Reshaping a minibinder for a TIR domain-containing protein

The starting design is a helical minibinder of 65 residues, set against a TIR domain-containing protein from the Microgenomates group. All structures and outcomes described here are computed by a structural model, plausible but unconfirmed by experiment.

Target sequence: MASLIILHATDASDEAEGLQTQLSGEGITAMTFSEVLLEGPLNIAELVASSAGVIFILTNGLLNDMVCLTMAKQAMKAQKGLPVIFEDITTPAWSGRPFRLMPSDMYEVEWGFFVTQIRSYISFAELCRSIDDSMVTETAEEVLSEEGIESGPEVV

Starting binder: DIDFFEAVYEYAEKILKSKDPKEIKRLFRELKAVAKDEIRRDDVPGFSKRYAREIYNFAQRMLNL

Modelled complex:
């Protein structure tokens, strides 16, 4: 299963945890960056490649942290980035328009767009992973045809 | 365009659930067509078009298998 990451600097840890909880209420599981860092050595390229999407909380802390900045830029280049703000800041051009997740008349609309884009990213990533697994299984079955019973269904 | 992201979600979910190879090919053809329409629109953001190109290329690759 492809994972969703909430990338943040230390100045937005509370916002990241709050967002994680809100997404869980939508049936969407995400890891905060604080949780990612506890799992072991950081490999930015591997994290972006294996993720379904990278939500990043645009704060001055993120923009001044080379690890966070590098990962956010790589996520946008891979078409996996979802920039969000909880307060107004000057946003960099490379992030495009962030989702505005602060109180306003437009909050429910912003939230709806955000969740929809997340669901698209998650489902597409799952589709890619499912098809890759199916292709690997077919290749292994052809090589190991003597057993024949390990083939998955003929789907995808 | 938000409608495009929703369409990608719906097609991906249908393809993931299908066990019929003919239905799967039809769904990929339709997804490819929806992505092509998004690429051609002049009223959507560039990031949406870049995502649509990835979807289009993926669907085309699957149809060539």
């Amino acid at each position: 299963m492809a994972s969703l990451i909430i990338l943040h600097a230390t100045d937005a840890s509370d916002e990241a945890e709050g967002l994680q909880t809100q997404l869980s209420g939508e049936g969407i599981t995400a890891m905060t960056f604080s949780e990612v860092l506890l799992e072991g050595p950081l490999n930015i390229a591997e994290l972006v490649a294996s993720s379904a999407g990278v939500i990043f909380i645009l704060t001055n802390g993120l923009l001044n942290d080379m690890v966070c900045l590098t990962m956010a830029k790589q996520a946008m280049k891979a078409q996996k980035g979802l920039p969000v703000i909880f307060e107004d800041i000057t946003t960099p051009a490379w992030s495009g328009r962030p989702f505005r997740l602060m109180p306003s008349d437009m909050y429910e609309v912003e939230w709806g767009f955000f969740v929809t884009q997340i669901r698209s990213y998650i489902s597409f990533a799952e589709l890619c992973r499912s098809i890759d697994d199916s292709m690997v299984t077919e290749t292994a079955e052809e090589v190991l045809s003597e057993e024949g019973i390990e083939s998955g269904p003929e789907v995808v | 365009d938000i409608d495009f992201f929703e369409a990608v979600y719906e097609y991906a979910e249908k393809i993931l659930k299908s066990k019929d190879p003919k239905e799967i090919k039809r769904l990929f053809r339709e997804l490819k067509a929806v992505a092509k329409d998004e690429i051609r629109r002049d009223d959507v953001p560039g990031f949406s078009k870049r995502y649509a190109r990835e979807i289009y290329n993926f669907a085309q690759r699957m149809l060539n298998l």

The binder lays helices 1 and 3 along a helical stretch of the target, from F113 to I131. Helix 1 crosses the target's polar T116, S120 and S123 and reaches L127. Helix 3 covers the target's hydrophobic F124, L127, C128 and I131 and meets its loop residue Q79, while helix 2 contributes binder residue F28. Each mutant below is made from, and compared with, the best binder so far, called the working design.

1. Binder L16 rests on target E126 and L127, F47 grazes target Q79 and Q117, and F58 covers target F124, L127, C128 and I131. What do L16K, F47D and F58I together do to predicted affinity? They lower it. K16 adds a salt bridge to target E126, but I58 reaches only target F124. Binder V8 gains target F124, while binder E54 loses target Q79. The lost aromatic coverage may outweigh the new charge pair, though no mutation is isolated.

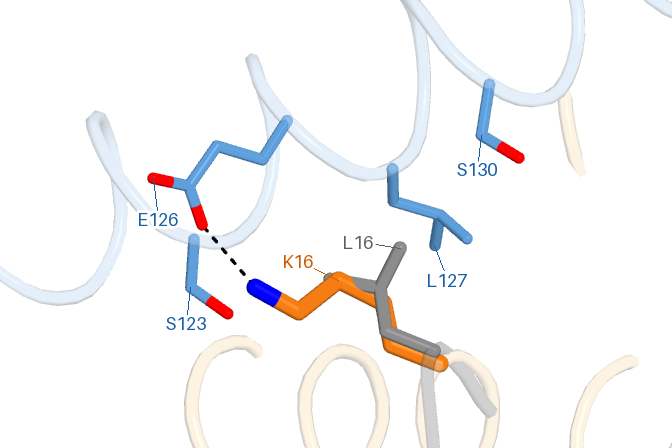
L16K beside target E126 and L127, with the old side chain gray, the new one orange and target residues blue. Only one of the repeated predictions is pictured each time, with dashes for its possible hydrogen bonds; the text goes by what most predictions agree on, which may be fewer bonds.

2. In helix 1, I2 contacts target F113 and T116, F5 contacts target Q117 and S120, and Y9 contacts target R119 and S123. What is the expected outcome of I2L, F5Y and Y9L? Probably much diminished binding. The binder sits differently, with L2 making no lasting contact, Y5 hydrogen-bonding to target Q117 and L9 just brushing it. Together, the original side chains seem to hold this helix in register.

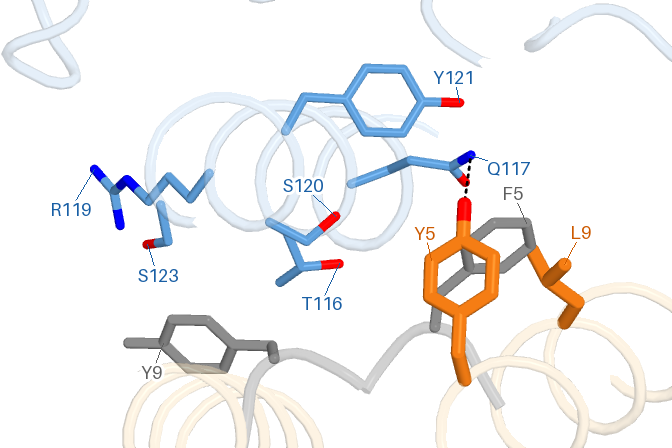
F5Y and Y9L with target Q117, R119, S120 and S123.

3. E6, in helix 1, only grazes target T116. Where is the E6D mutant predicted to land relative to the working design? Far below it. The model finds no reliable placement for the binder. So marginal a contact does not explain this, although aspartate's lower helix propensity may contribute.

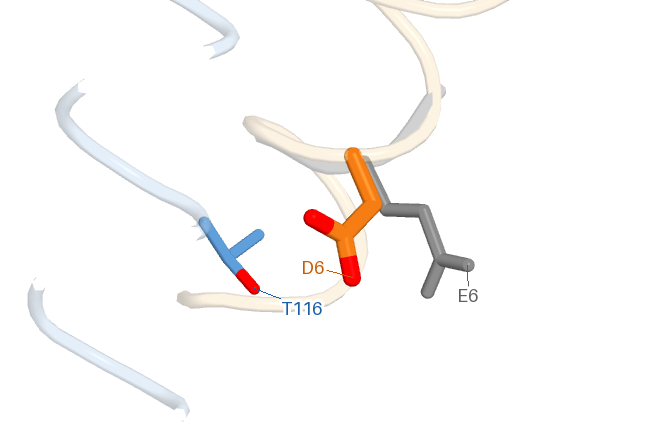
E6D in an overlay with target T116.

4. L16 lies late in helix 1, against target E126 and L127. Is binding predicted to be lost with L16F? Yes, it declines sharply. The binder relocates, placing F16 against target R97, V109, E110 and F113. The rigid ring probably fits poorly where leucine sat.

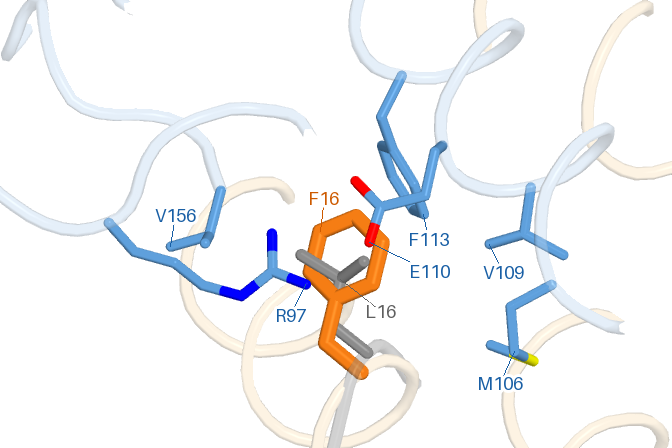
L16F in an overlay with target R97, V109, E110 and F113.

5. L16Q puts a polar amide in place of that same leucine. Is predicted binding enhanced? No, it is diminished. Q16 still meets target E126 and L127, but binder F28 loses its contact with target L127. Alongside the lysine and phenylalanine mutants, this suggests that the site suits a medium-sized aliphatic side chain.

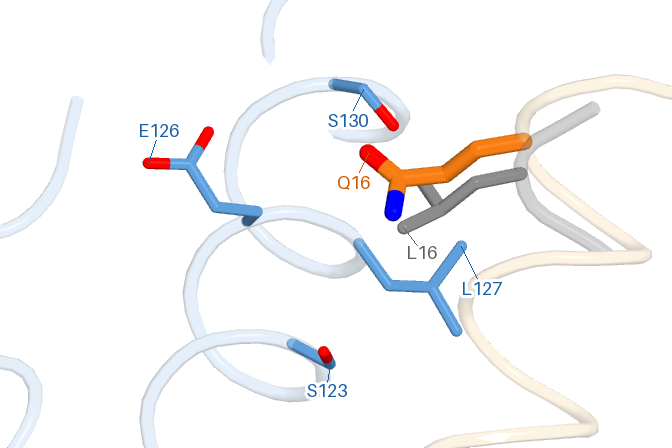
L16Q with target S123, E126, L127 and S130.

6. Binder I2 touches target F113 and T116, R50 leans on target Q79, and F58 spans the hydrophobic patch around target F124. Does a mutant with I2M, R50L and F58M lose predicted affinity? Yes, a great deal. No dependable complex emerges, so contacts cannot apportion the blame. One possibility is that flexible methionine substitutes poorly for the broad ring of F58.

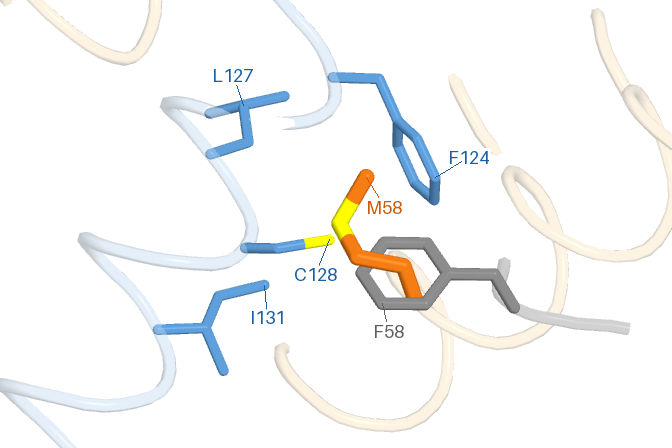
F58M with target F124, L127, C128 and I131.

7. M62, near the end of helix 3, rests against target I131. What does M62Q do to predicted affinity? It raises it, and the mutation enters the working design. Q62 only skims target I131, while binder E54 gains contact with target F124. A polar residue may suit this edge of the interface and let helix 3 settle differently, but the local contact alone does not explain the gain.

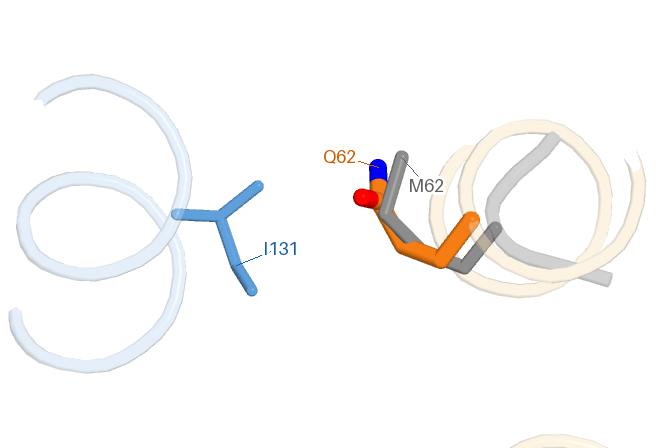
M62Q beside target I131.

8. In helix 3, R50 meets target Q79 and I55 meets target F124, while the binder's terminal L65 grazes target M135. What is the expected outcome of R50V, I55F and L65Y? Probably diminished binding. The binder shifts, bringing V50 to target S123 and F55 to target F113 and T116, with Y65 finding no stable partner. Extra bulk at position 55 may crowd the original arrangement.

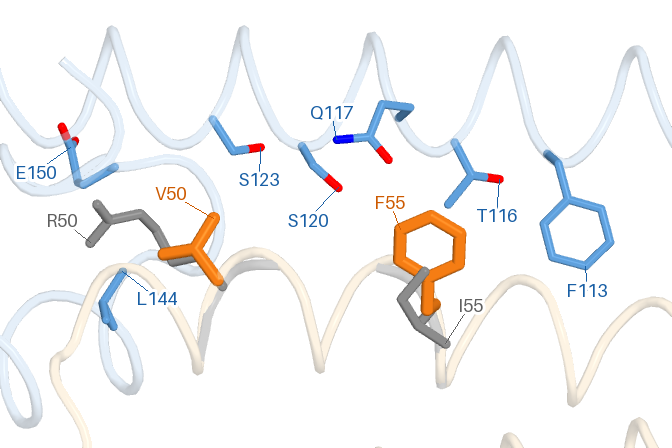
I55F and R50V in an overlay with target F113, T116 and S123.

9. Binder Y51 hydrogen-bonds to target S120 and lies against target Y121, while binder I55 and F58 share target F124. Where do Y51S, I55F and F58M put predicted binding relative to the working design? Far below it. The binder cannot be placed with confidence. Changing size or shape on successive turns of helix 3 probably dismantles its packing face.

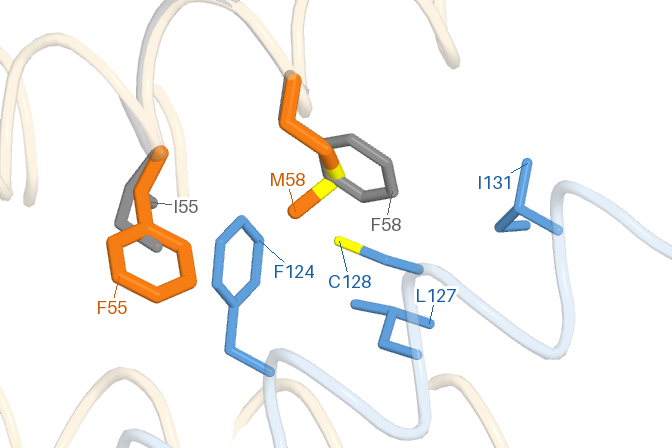
F58M and I55F in an overlay with target F124, L127, C128 and I131.

10. Along helix 1, I2 sits on target F113 and T116, Y9 on target R119 and S123, and A12 on target S123 and L127. Is predicted binding lost with I2E, Y9H and A12S? No, it improves, and all three join the working design. E2 keeps its neighbours and adds a hydrogen bond to target T116. H9 hydrogen-bonds to target S123 and the backbone of target R119, and S12 preserves alanine's contacts. These polar matches plausibly outweigh the loss of a backbone hydrogen bond between binder F5 and target S120, though the credit belongs to the set.

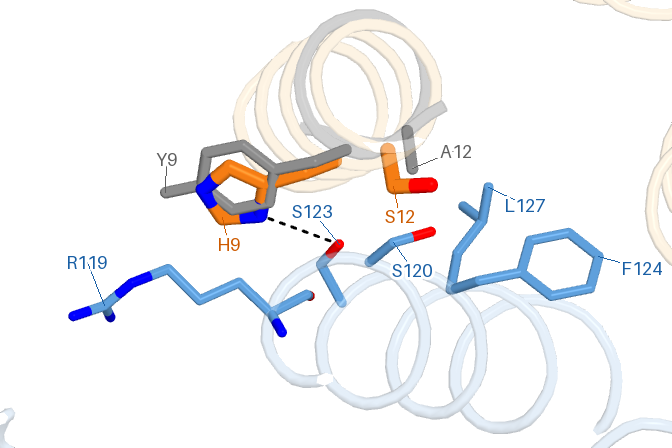
Y9H and A12S with target R119, S120, S123 and L127.

11. R50 reaches from helix 3 to target Q79. Does R50K enhance predicted binding? No, it is essentially unaltered, and the working design keeps arginine. K50 makes the same contact, suggesting that either long, positively charged side chain serves.

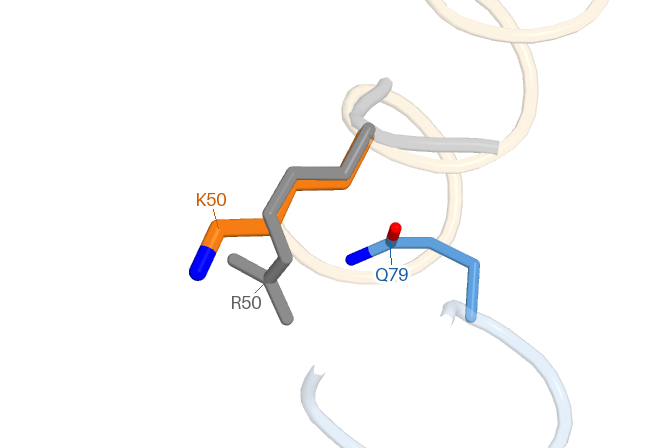
R50K beside target Q79.

12. Binder F5 now lies across target T116, Q117 and S120, S12 faces target S123 and L127, and R50 touches target Q79. Do F5W, S12G and R50A cost predicted affinity? Yes, much is lost. With no trustworthy bound arrangement, the reasons are conjecture: tryptophan may be too large, glycine may loosen helix 1, and alanine may fall short of the target's loop.

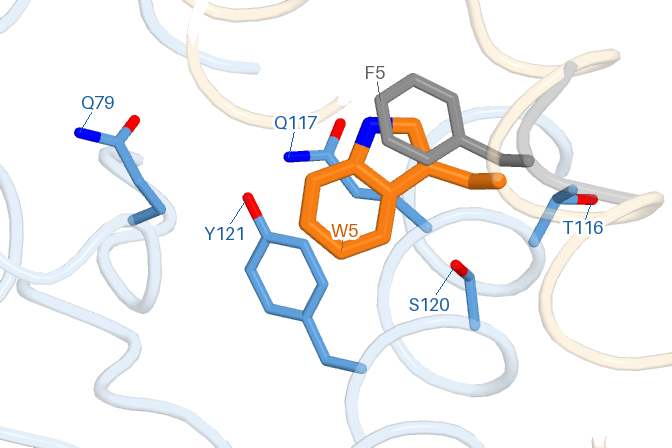
F5W in an overlay with target T116, Q117, S120 and Y121.

13. In helix 1, V8 touches target S120, S12 meets target S123 and L127, and E13 also rests on target S123. What do V8S, S12N and E13H do to predicted affinity? They lower it greatly. The model settles on no convincing complex. Asparagine may overfill a space that accepts alanine or serine, though the other mutations could matter as much.

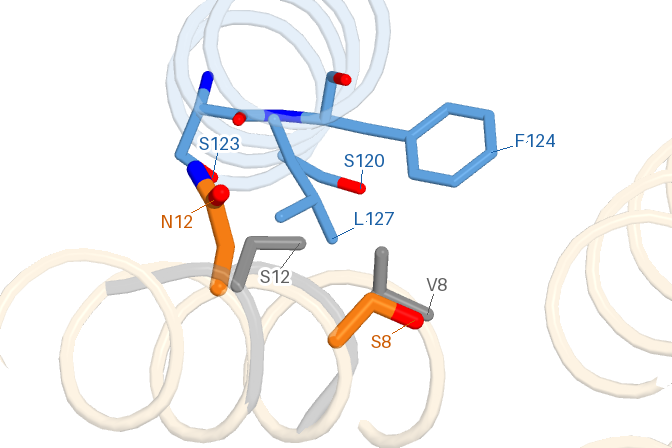
S12N and V8S in an overlay with target S120, S123, F124 and L127.

14. Binder H9 hydrogen-bonds to target R119 and S123, S12 nestles against target S123 and L127, and Q62 now contacts target I131. What is the expected outcome of H9Q, S12F and Q62K? Probably greatly diminished binding. The binder's placement becomes uncertain. A large ring at position 12 could wedge the helices apart, and glutamine may not reproduce histidine's bonding geometry.

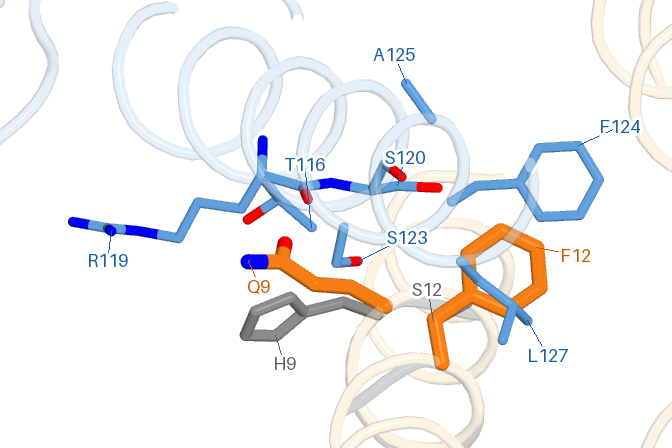
S12F and H9Q in an overlay with target R119, S123, F124 and L127.

15. Binder E13 contacts target S123, and R50 contacts target Q79. Binder Y51 rests on target Y121 and hydrogen-bonds to the side chain and backbone of target S120. Where is a mutant with E13Y, R50H and Y51Q predicted to land? Far below the working design. H50 gains a hydrogen bond to target Q79, but Y13 has no lasting contact and Q51 merely brushes target Q79 and Y121. Losing tyrosine's combined reach, ring and hydroxyl at position 51 is a likely contributor.

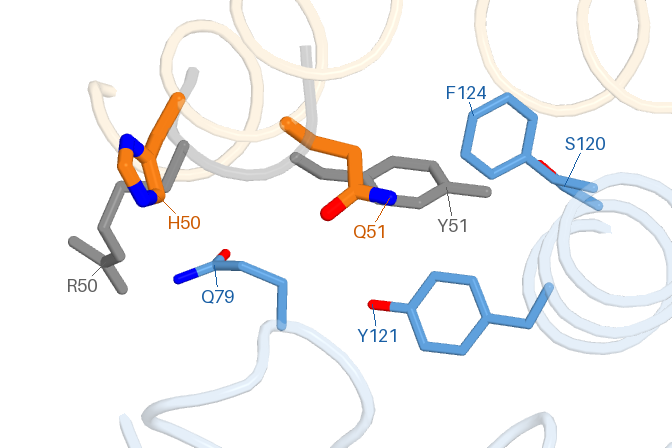
Y51Q and R50H with target Q79, S120 and Y121.

16. In helix 3, E54 lightly touches target A78, Q79 and F124, I55 presses on target F124, and R61 has no regular target partner. Is predicted binding lost with E54K, I55V and R61K? No, it improves, and all three are kept. K54 hydrogen-bonds to the backbone of target A78 and lies along target Q79 and F124. V55 retains target F124, and K61 stays free. Binder V8 gains target F124, and binder F5 recovers its backbone hydrogen bond with target S120. Lysine can donate to a backbone carbonyl as glutamate cannot, and the smaller valine may permit a closer fit, but their effects are not separated.

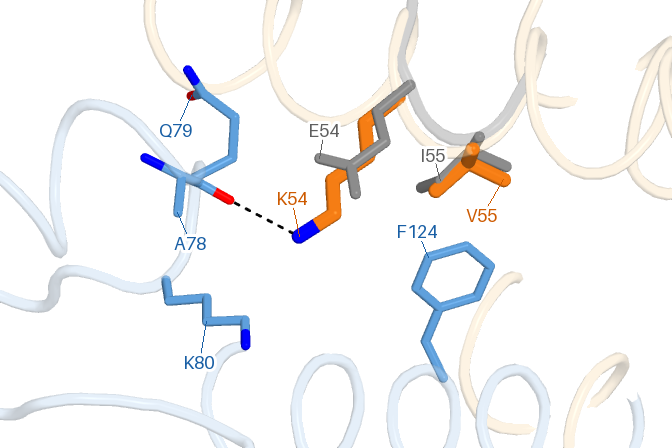
E54K and I55V with target A78, Q79, K80 and F124.

This last mutant is the best design overall, carrying I2E, Y9H, A12S, E54K, I55V, R61K and M62Q. It is predicted to bind far better than the starting design, and its interface is modelled with confidence.

Final binder: DEDFFEAVHEYSEKILKSKDPKEIKRLFRELKAVAKDEIRRDDVPGFSKRYARKVYNFAQKQLNL

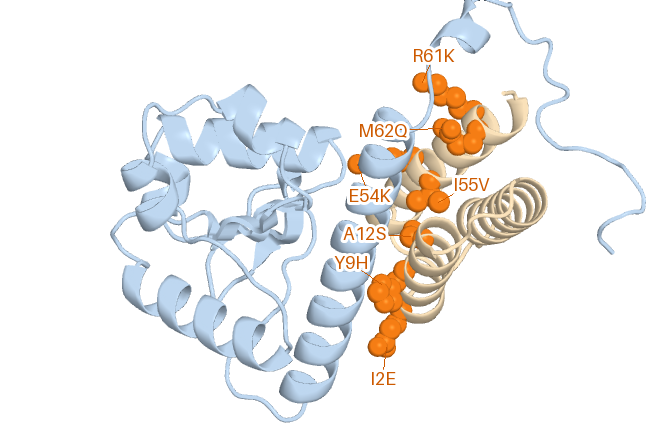
The final complex, with the target pale blue, the binder pale orange and side chains that differ from the start as orange spheres.

The predictions favor a binder that matches both the polar and the hydrophobic stretches of the target helix. Opposite target T116, R119, S120 and S123, they favor hydrogen-bonding side chains, supplied by binder E2, H9, E13 and Y51, with the ring of F5 alongside. Over target F124, L127, C128 and I131, they favor closely fitted hydrophobic cover: aromatic binder residues F28 and F58, and aliphatic V8, I15, L16 and V55. At the edges, they favor lysine at binder position 54 toward the target's loop and glutamine at 62, with either arginine or lysine at 50. Binder position 12 appears to need a small side chain, such as alanine or serine.

The clearest predicted liabilities are L16F, L16Q and E6D, each tested alone. Combined mutations also argue, less directly, against glycine or bulk at binder position 12, phenylalanine at 55, and replacing the rings of binder F5, Y51 or F58.